# Shaping a nanobody against aralkylamine N-acetyltransferase

This site on aralkylamine N-acetyltransferase from Drosophilinae posed a problem of mixed chemistry. Phenylalanine, proline and leucine lay among serines, histidines and charged side chains, so a binder had to cover nonpolar surface while accommodating polar groups that are costly to strip of water.

Target sequence: MAKPIADDIVVRQVDVGETEQLMTFLLAHYYPEEPLTAGTHPPEPEAADKEFLLSNVPFGTCFVALHEGRIVAAVVAGPKDSHEPEHMAEEARKYAGGKWGSILHLLSAVETATDVCRRFSVPSCLHVHALGVDPQLRGRNLGGRLMETVAQRGRDLGHQLVSVDCTSVYSARLVQRLGYQLINTLRYVDHLDASGQQVIRPPPPHESVQTFVLHL

Starting nanobody (VHH): EVQLLESGGGLVQPGGSLRLSCAASGFTISDYFMSWVRQAPGKGPEWVSGIETGVNVTYYARSVKGRFTISRDNSKNTLYLQMNSLRAEDTAVYYCARVHLGHILKLLKNLPEYRGQGTLVTVSS

Backbone model:
Amino acid sequence: MAKPIADDIVVRQVDVGETEQLMTFLLAHYYPEEPLTAGTHPPEPEAADKEFLLSNVPFGTCFVALHEGRIVAAVVAGPKDSHEPEHMAEEARKYAGGKWGSILHLLSAVETATDVCRRFSVPSCLHVHALGVDPQLRGRNLGGRLMETVAQRGRDLGHQLVSVDCTSVYSARLVQRLGYQLINTLRYVDHLDASGQQVIRPPPPHESVQTFVLHL
Amino acid sequence: EVQLLESGGGLVQPGGSLRLSCAASGFTISDYFMSWVRQAPGKGPEWVSGIETGVNVTYYARSVKGRFTISRDNSKNTLYLQMNSLRAEDTAVYYCARVHLGHILKLLKNLPEYRGQGTLVTVSS
Repeated sequence: MAKPIADDIVVRQVDVGETEQLMTFLLAHYYPEEPLTAGTHPPEPEAADKEFLLSNVPFGTCFVALHEGRIVAAVVAGPKDSHEPEHMAEEARKYAGGKWGSILHLLSAVETATDVCRRFSVPSCLHVHALGVDPQLRGRNLGGRLMETVAQRGRDLGHQLVSVDCTSVYSARLVQRLGYQLINTLRYVDHLDASGQQVIRPPPPHESVQTFVLHL
Repeated sequence: EVQLLESGGGLVQPGGSLRLSCAASGFTISDYFMSWVRQAPGKGPEWVSGIETGVNVTYYARSVKGRFTISRDNSKNTLYLQMNSLRAEDTAVYYCARVHLGHILKLLKNLPEYRGQGTLVTVSS
């Protein structure tokens, strides 16, 4: 029986009035351990990075898990369409030379290689951008529960596909357990800038970004 | 040239209804995510609703969910917003916009680059 997780955790949609609380959680429990952020300098995420995540809240596709009224896990997801590879490449050029630009450089390469909307012949999909869990609540499957909540939201909206770029070995294992299909792997050591230098250098054990999809 | 022409705004009493229209030209709306964005006097832009016009997947800000309905007629290249149970706080200039799904950041800070001139909705008794 898996009653202890369900008994004391409330999962609900993030409201636009809660973006400050959401970002406070992400700064504490997502960004510091997230491999693209940890693998670039300086350690702090740039304003544009944070604003990009928060811009997904109005879609009603972001969720939090609450324990005793406190956010203990969060997932940020939003829709994307067949224009995403071109738009992501444009954003990467716009922010070139900084931390966010370096992160976008890798993400735009991933998006171009995966091109999930065209690859799977869907006009759009629901993309998971961030997942964070308070370490003190690990072992309660909060990440899995939030990913399943996003998938159900995608079904309710009429989406046929969920996609996620798993930058850590831990998120990749999670979504594999949830039945996601691996469609692309990009090793960090193989992603180089024009000068031949590695763009993102995450700490061990993170070696690659792996893109997964779930057919809804 | 991308053009969006909003119409249907006006003065209405609280609890009333209005239907906004947006005629698009220079592109095919069924290929894009289309949105309504509003800006109340002295305030920043607020995203209201969006639609993936090719597959009719719809999204609503929490402040309007259950009261507003976004729709489209792809054969007329036209976007609609049915606004019911209007409230004073819905008073704003309403813009039809073409926006990129994964990057609506500019909407939250600035009016969208690909938008019309707007149509004024005033809700007052």

Every structure and every change in binding described here came from a model's prediction, and none was measured. In each round, one or two swaps were made in the template, meaning the best design so far. Residues are numbered sequentially along each chain, with no antibody numbering scheme.

## Round 1: positions 33 and 59

Consider F to M at position 33 in CDR1, together with Y to L at position 59 in CDR2. Predicted affinity fell far below that of the template, and both swaps were discarded.

In the template, both aromatic rings rested against the target's F59. The binder's Y59 also touched target P79 and L157 and hydrogen-bonded to H159. The model could not place the variant reliably, so its contacts were unknown. Losing two rings from one patch was a plausible cause, though neither swap could be blamed alone.

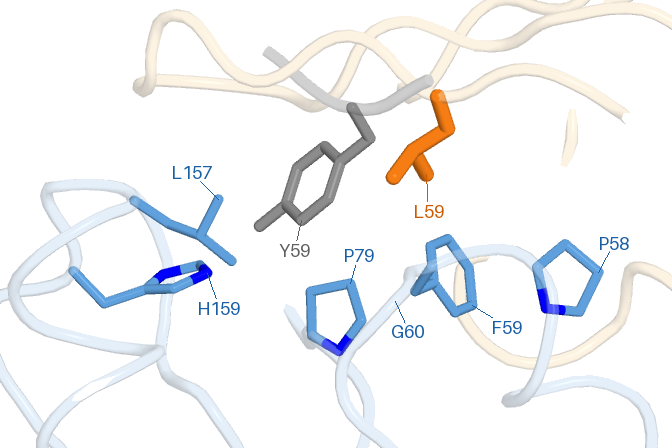
Y to L at binder position 59, with the old side chain gray, the new one orange, and target residues including F59, P79, L157 and H159 blue. Here and below, any dashes link polar atoms that lie close in one sampled model; the discussion ignores those that don't recur across predictions.

## Round 2: position 100

Here H to L at position 100 in CDR3 kept predicted binding about steady, and the template was retained.

The histidine had lain against target H83 and H87, whereas leucine only grazed H87. That packing apparently contributed little in this template.

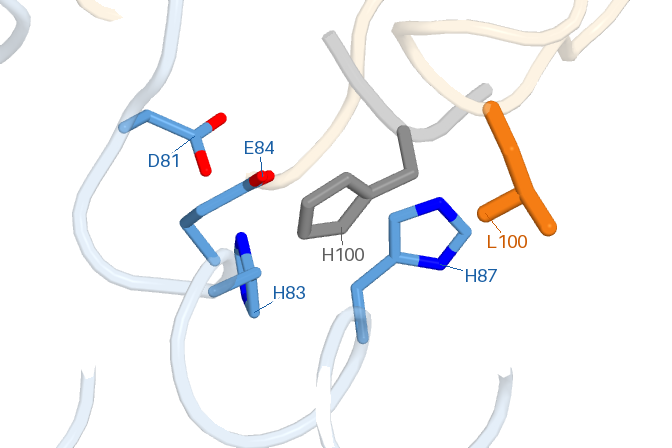
H to L at binder position 100, with target D81, H83, E84 and H87.

## Round 3: positions 52 and 59

According to the structural model, E to S at position 52 with Y to V at position 59, both in CDR2, greatly decreased binding. Neither was kept.

The binder's E52 had hydrogen-bonded to target S124, while its Y59 spanned target F59, P79, L157 and H159. No trustworthy arrangement emerged for the variant. Both replacements were shorter and may have failed to reach these partners, but their effects could not be separated.

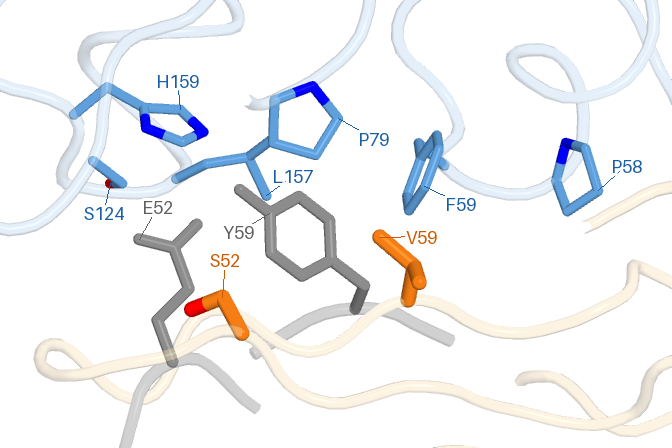
E to S at binder position 52 and Y to V at position 59, with target F59, P79, S124, L157 and H159.

## Round 4: position 55

After V to S at position 55 in CDR2, the binder showed a large gain in predicted affinity. This variant became the template.

Serine sat against target P123 just as valine had, and the binder's nearby V57 gained contact with target H159. A small, polar side chain without valine's branching may have let the loop settle more comfortably.

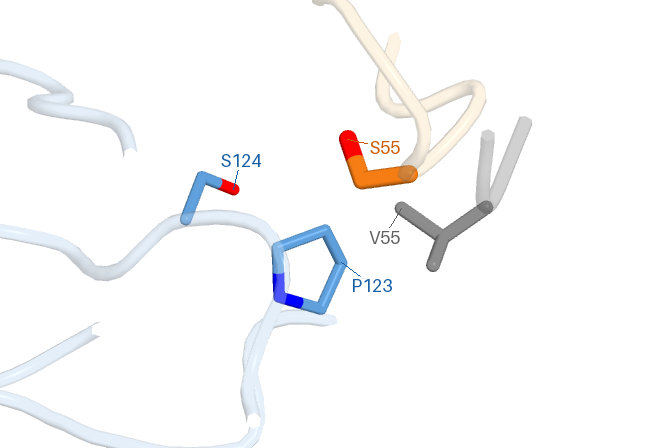
V to S at binder position 55, with target P123 and S124.

## Round 5: position 101

Consider L to P at position 101 in CDR3. Modelled affinity rose far above the template's, and the swap was carried forward.

Leucine had touched target F59, P79, K80 and D81, and proline kept only the first two. Elsewhere, however, the binder's H100 gained a hydrogen bond to target E84, its H103 gained one to target E91, and its E52 came against target P79. Proline restricts the backbone, so it may have held CDR3 in a shape that positioned its neighbors better.

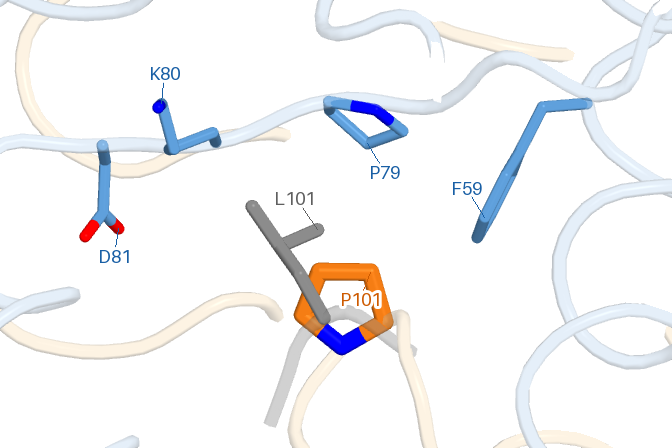
L to P at binder position 101, with target F59, P79, K80 and D81.

## Round 6: position 104

Here I to L at position 104 in CDR3 left computed binding essentially level, so isoleucine stayed.

Both isomers lay against target S55 and F59 and made a backbone hydrogen bond to that serine. Leucine also reached target P58, without evident benefit. Either aliphatic shape seemed to suit this surface.

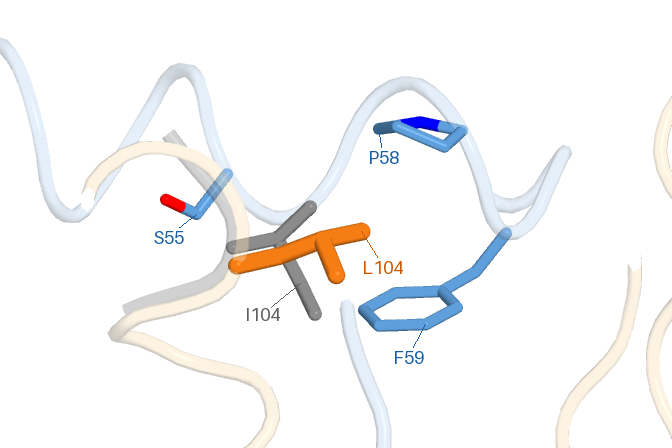
I to L at binder position 104, with target S55, P58 and F59.

## Round 7: position 100

According to the model, H to D at position 100 in CDR3 decreased binding, and the swap was dropped.

In this template, histidine hydrogen-bonded to target E84 and H87. Aspartate kept the bond and packing with H87 but lost E84. Hydrogen bonds from binder T53 to target D81 and from binder H103 to target E91 also disappeared. Since uncharged leucine had been tolerated in an earlier template, the trouble may have been a negative charge among the target's carboxylates.

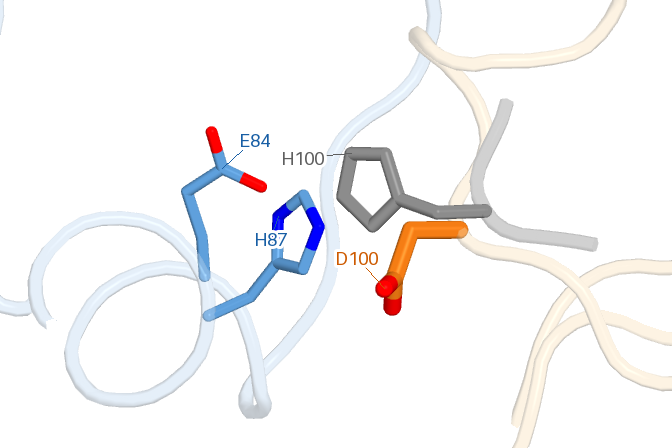
H to D at binder position 100, with target E84 and H87.

## Round 8: position 52

After E to I at position 52 in CDR2, predicted affinity roughly matched that of the template, which stayed in place.

Glutamate had touched target P79 and hydrogen-bonded to S124 and H159. Isoleucine gave up both bonds and nestled against P79 and S124. Interface hydrogen bonds replace bonds to water, so their net value may have been small enough for nonpolar contact to compensate.

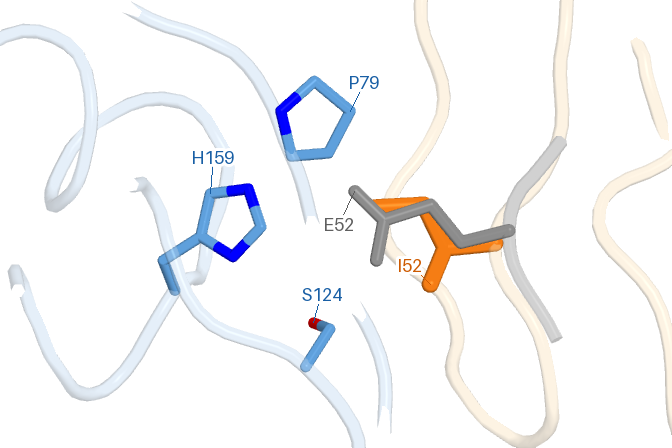
E to I at binder position 52, with target P79, S124 and H159.

## Round 9: positions 55 and 100

Consider S to I at position 55 in CDR2, with H to R at position 100 in CDR3. Predicted affinity dropped steeply, and the pair was rejected.

Isoleucine still met target P123, and arginine kept its hold on target H87 but lacked the bond to E84. The binder's W47, T53 and V57 lost contacts with target F59, D81 and H159, respectively. A new salt bridge from binder K106 to target E91 and packing of binder R62 against target D15 did not make up the difference. The added bulk may have shifted the interface, with each swap's share unknown.

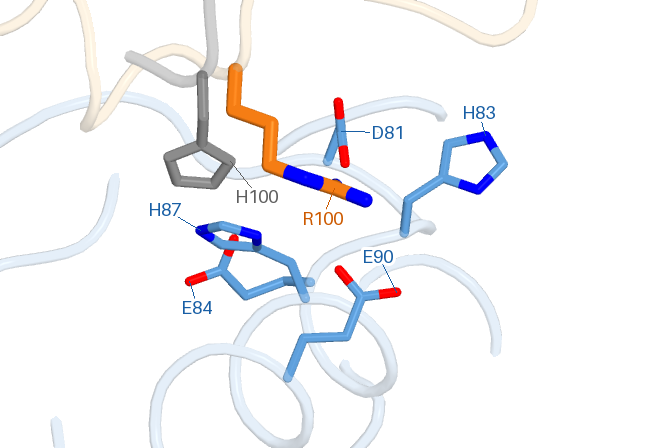
H to R at binder position 100, with target residues including H83, E84 and H87.

## Round 10: positions 59 and 109

Here Y to V at position 59 in CDR2, with K to H at position 109 in CDR3, sharply lowered predicted binding. The template stood.

The swaps removed the ring that covered target F59, P79 and L157, and replaced the lysine paired with target E51 by a mostly neutral side chain. The modelled complex was too uncertain to interpret. Every variant so far without the binder's Y59 had behaved this way, which implicated the tyrosine, although each carried a second swap.

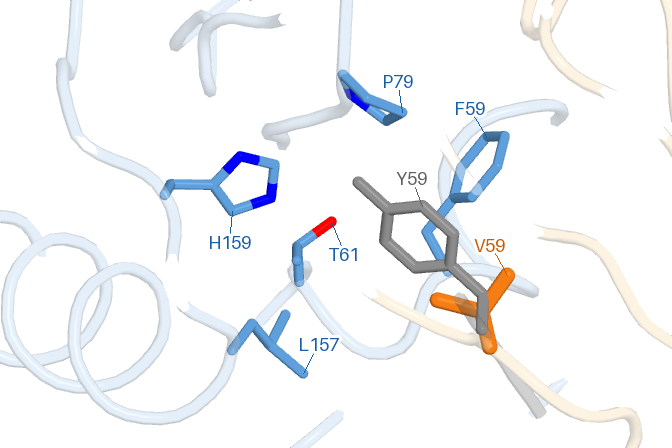
Y to V at binder position 59, with target F59, T61, P79, L157 and H159.

## Round 11: positions 55 and 109

In the model, S to I at position 55 in CDR2, with K to R at position 109 in CDR3, decreased binding. The pair was set aside.

Arginine preserved the salt bridge to target E51. Isoleucine touched target H159 as well as P123, while target D81 lost its hydrogen bond with binder T53 and gained a backbone one with binder F33. Given serine's earlier advantage over valine, the branched isoleucine was the likelier cause.

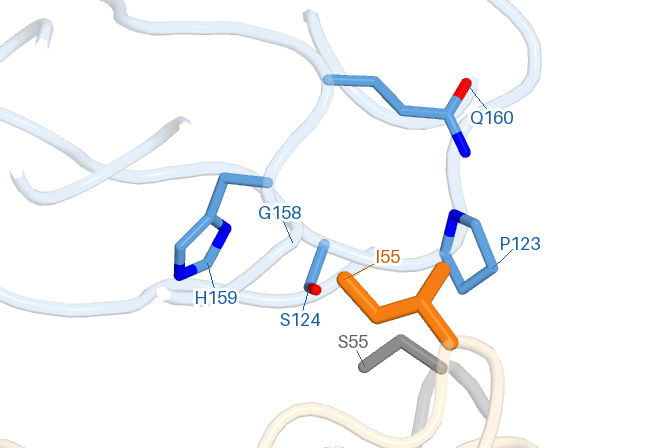
S to I at binder position 55, with target residues including P123, S124 and H159.

## Round 12: position 31

After D to W at position 31 in CDR1, the binder showed a large loss in predicted affinity, so aspartate remained.

Aspartate had only brushed target H83. Tryptophan made a backbone hydrogen bond to it, while binder E52 lost contact with target P79. These modest changes did not explain so large a loss.

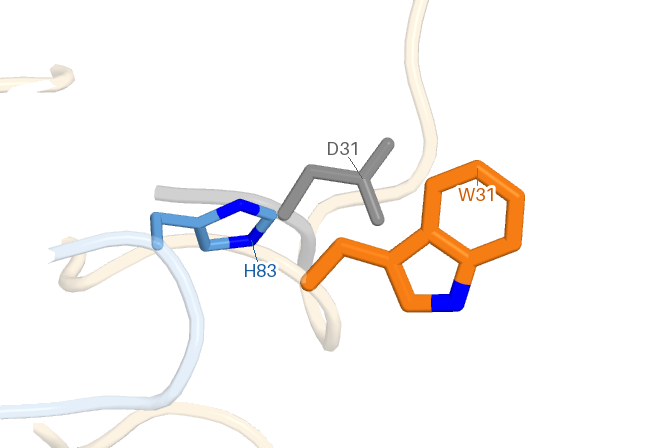
D to W at binder position 31, with target H83.

## Round 13: positions 32 and 109

Consider Y to K at position 32 in CDR1, with K to R at position 109 in CDR3. Computed affinity rose, and both swaps entered the template.

Neither residue at position 32 made lasting contact with the target, and arginine formed the same salt bridge to target E51 as lysine had. The contacts therefore left the gain unexplained, and neither swap could take sole credit.

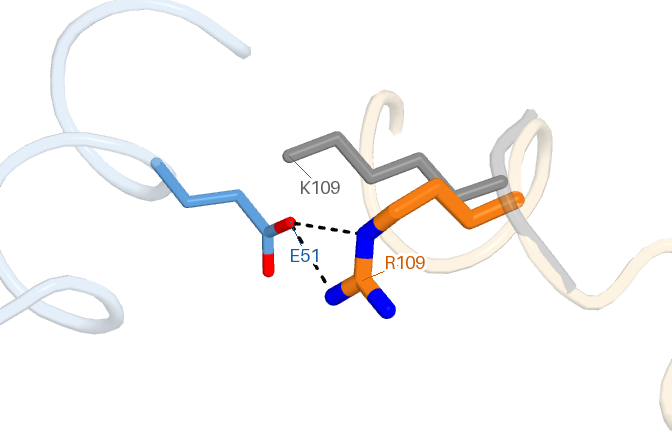
K to R at binder position 109, with target E51.

## Round 14: positions 52 and 54

Here E to I at position 52 with G to R at position 54, both in CDR2, held predicted binding about even. Neither was adopted.

Isoleucine again traded hydrogen bonds for packing, and arginine leaned on target P123, which glycine had scarcely reached. Binder D31 gained packing and a hydrogen bond with target H83, but binder T53 lost its bond to target D81, and binder I104 lost its packing against target S55. The gains and losses may have cancelled.

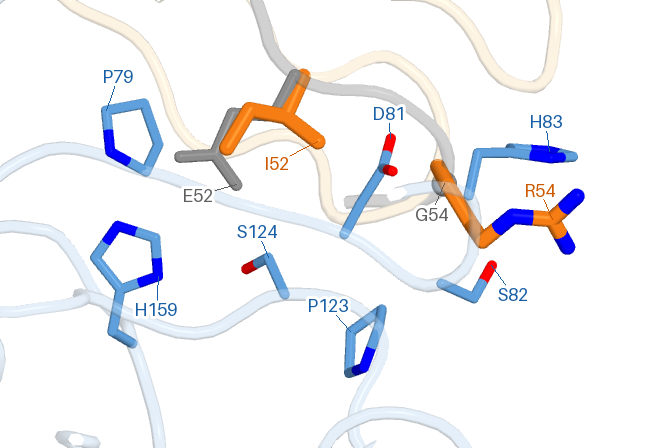
E to I at binder position 52 and G to R at position 54, with target residues including P79, P123, S124 and H159.

## Round 15: position 53

According to the structural model, T to N at position 53 in CDR2 left binding practically unaffected, and threonine was kept.

Both side chains touched target D81 and hydrogen-bonded to it, suggesting that either small polar group could serve.

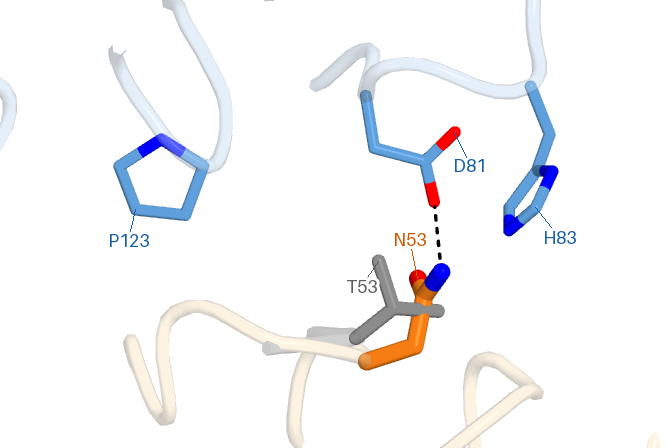
T to N at binder position 53, with target D81, H83 and P123.

## The resulting design

The best design was the template from round 13, with predicted binding far above that of the start. It carried Y to K at position 32, V to S at position 55, L to P at position 101 and K to R at position 109.

Final sequence: EVQLLESGGGLVQPGGSLRLSCAASGFTISDKFMSWVRQAPGKGPEWVSGIETGSNVTYYARSVKGRFTISRDNSKNTLYLQMNSLRAEDTAVYYCARVHPGHILKLLRNLPEYRGQGTLVTVSS

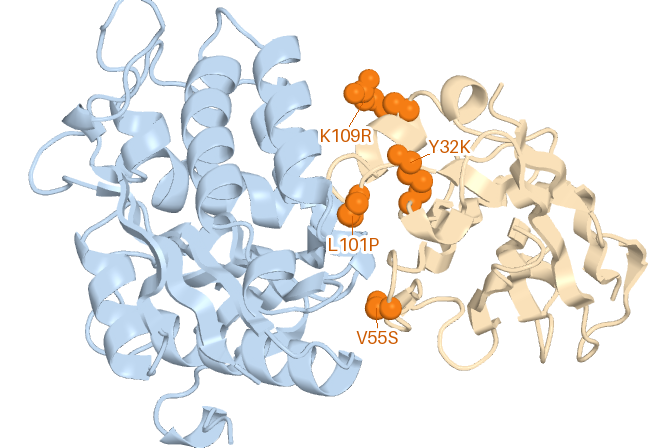
The whole final complex, with the target pale blue, the binder pale orange and the side chains that differ from the start as orange spheres.

## What this target wants from a binder

The predictions favored aromatic and nonpolar cover over the target's P58, F59, P79 and L157, supplied by the binder's F33, W47, Y59, P101 and I104. Around that patch, binder H100 and H103 hydrogen-bonded to target E84, H87 and E91, and CDR3 made backbone hydrogen bonds with target S55. Binder R62 and R109 supplied positive charges for target D15 and E51.

The clearest preferences in the binder were for serine at position 55 and proline at 101, both probably matters of loop fit. The model also accepted isoleucine at 52, asparagine at 53 and leucine at 104. It disfavored tryptophan at 31 and aspartate at 100. On the less certain evidence of paired swaps, the predictions also favored avoiding isoleucine at 55, arginine at 100 and smaller aliphatic replacements for the tyrosine at 59.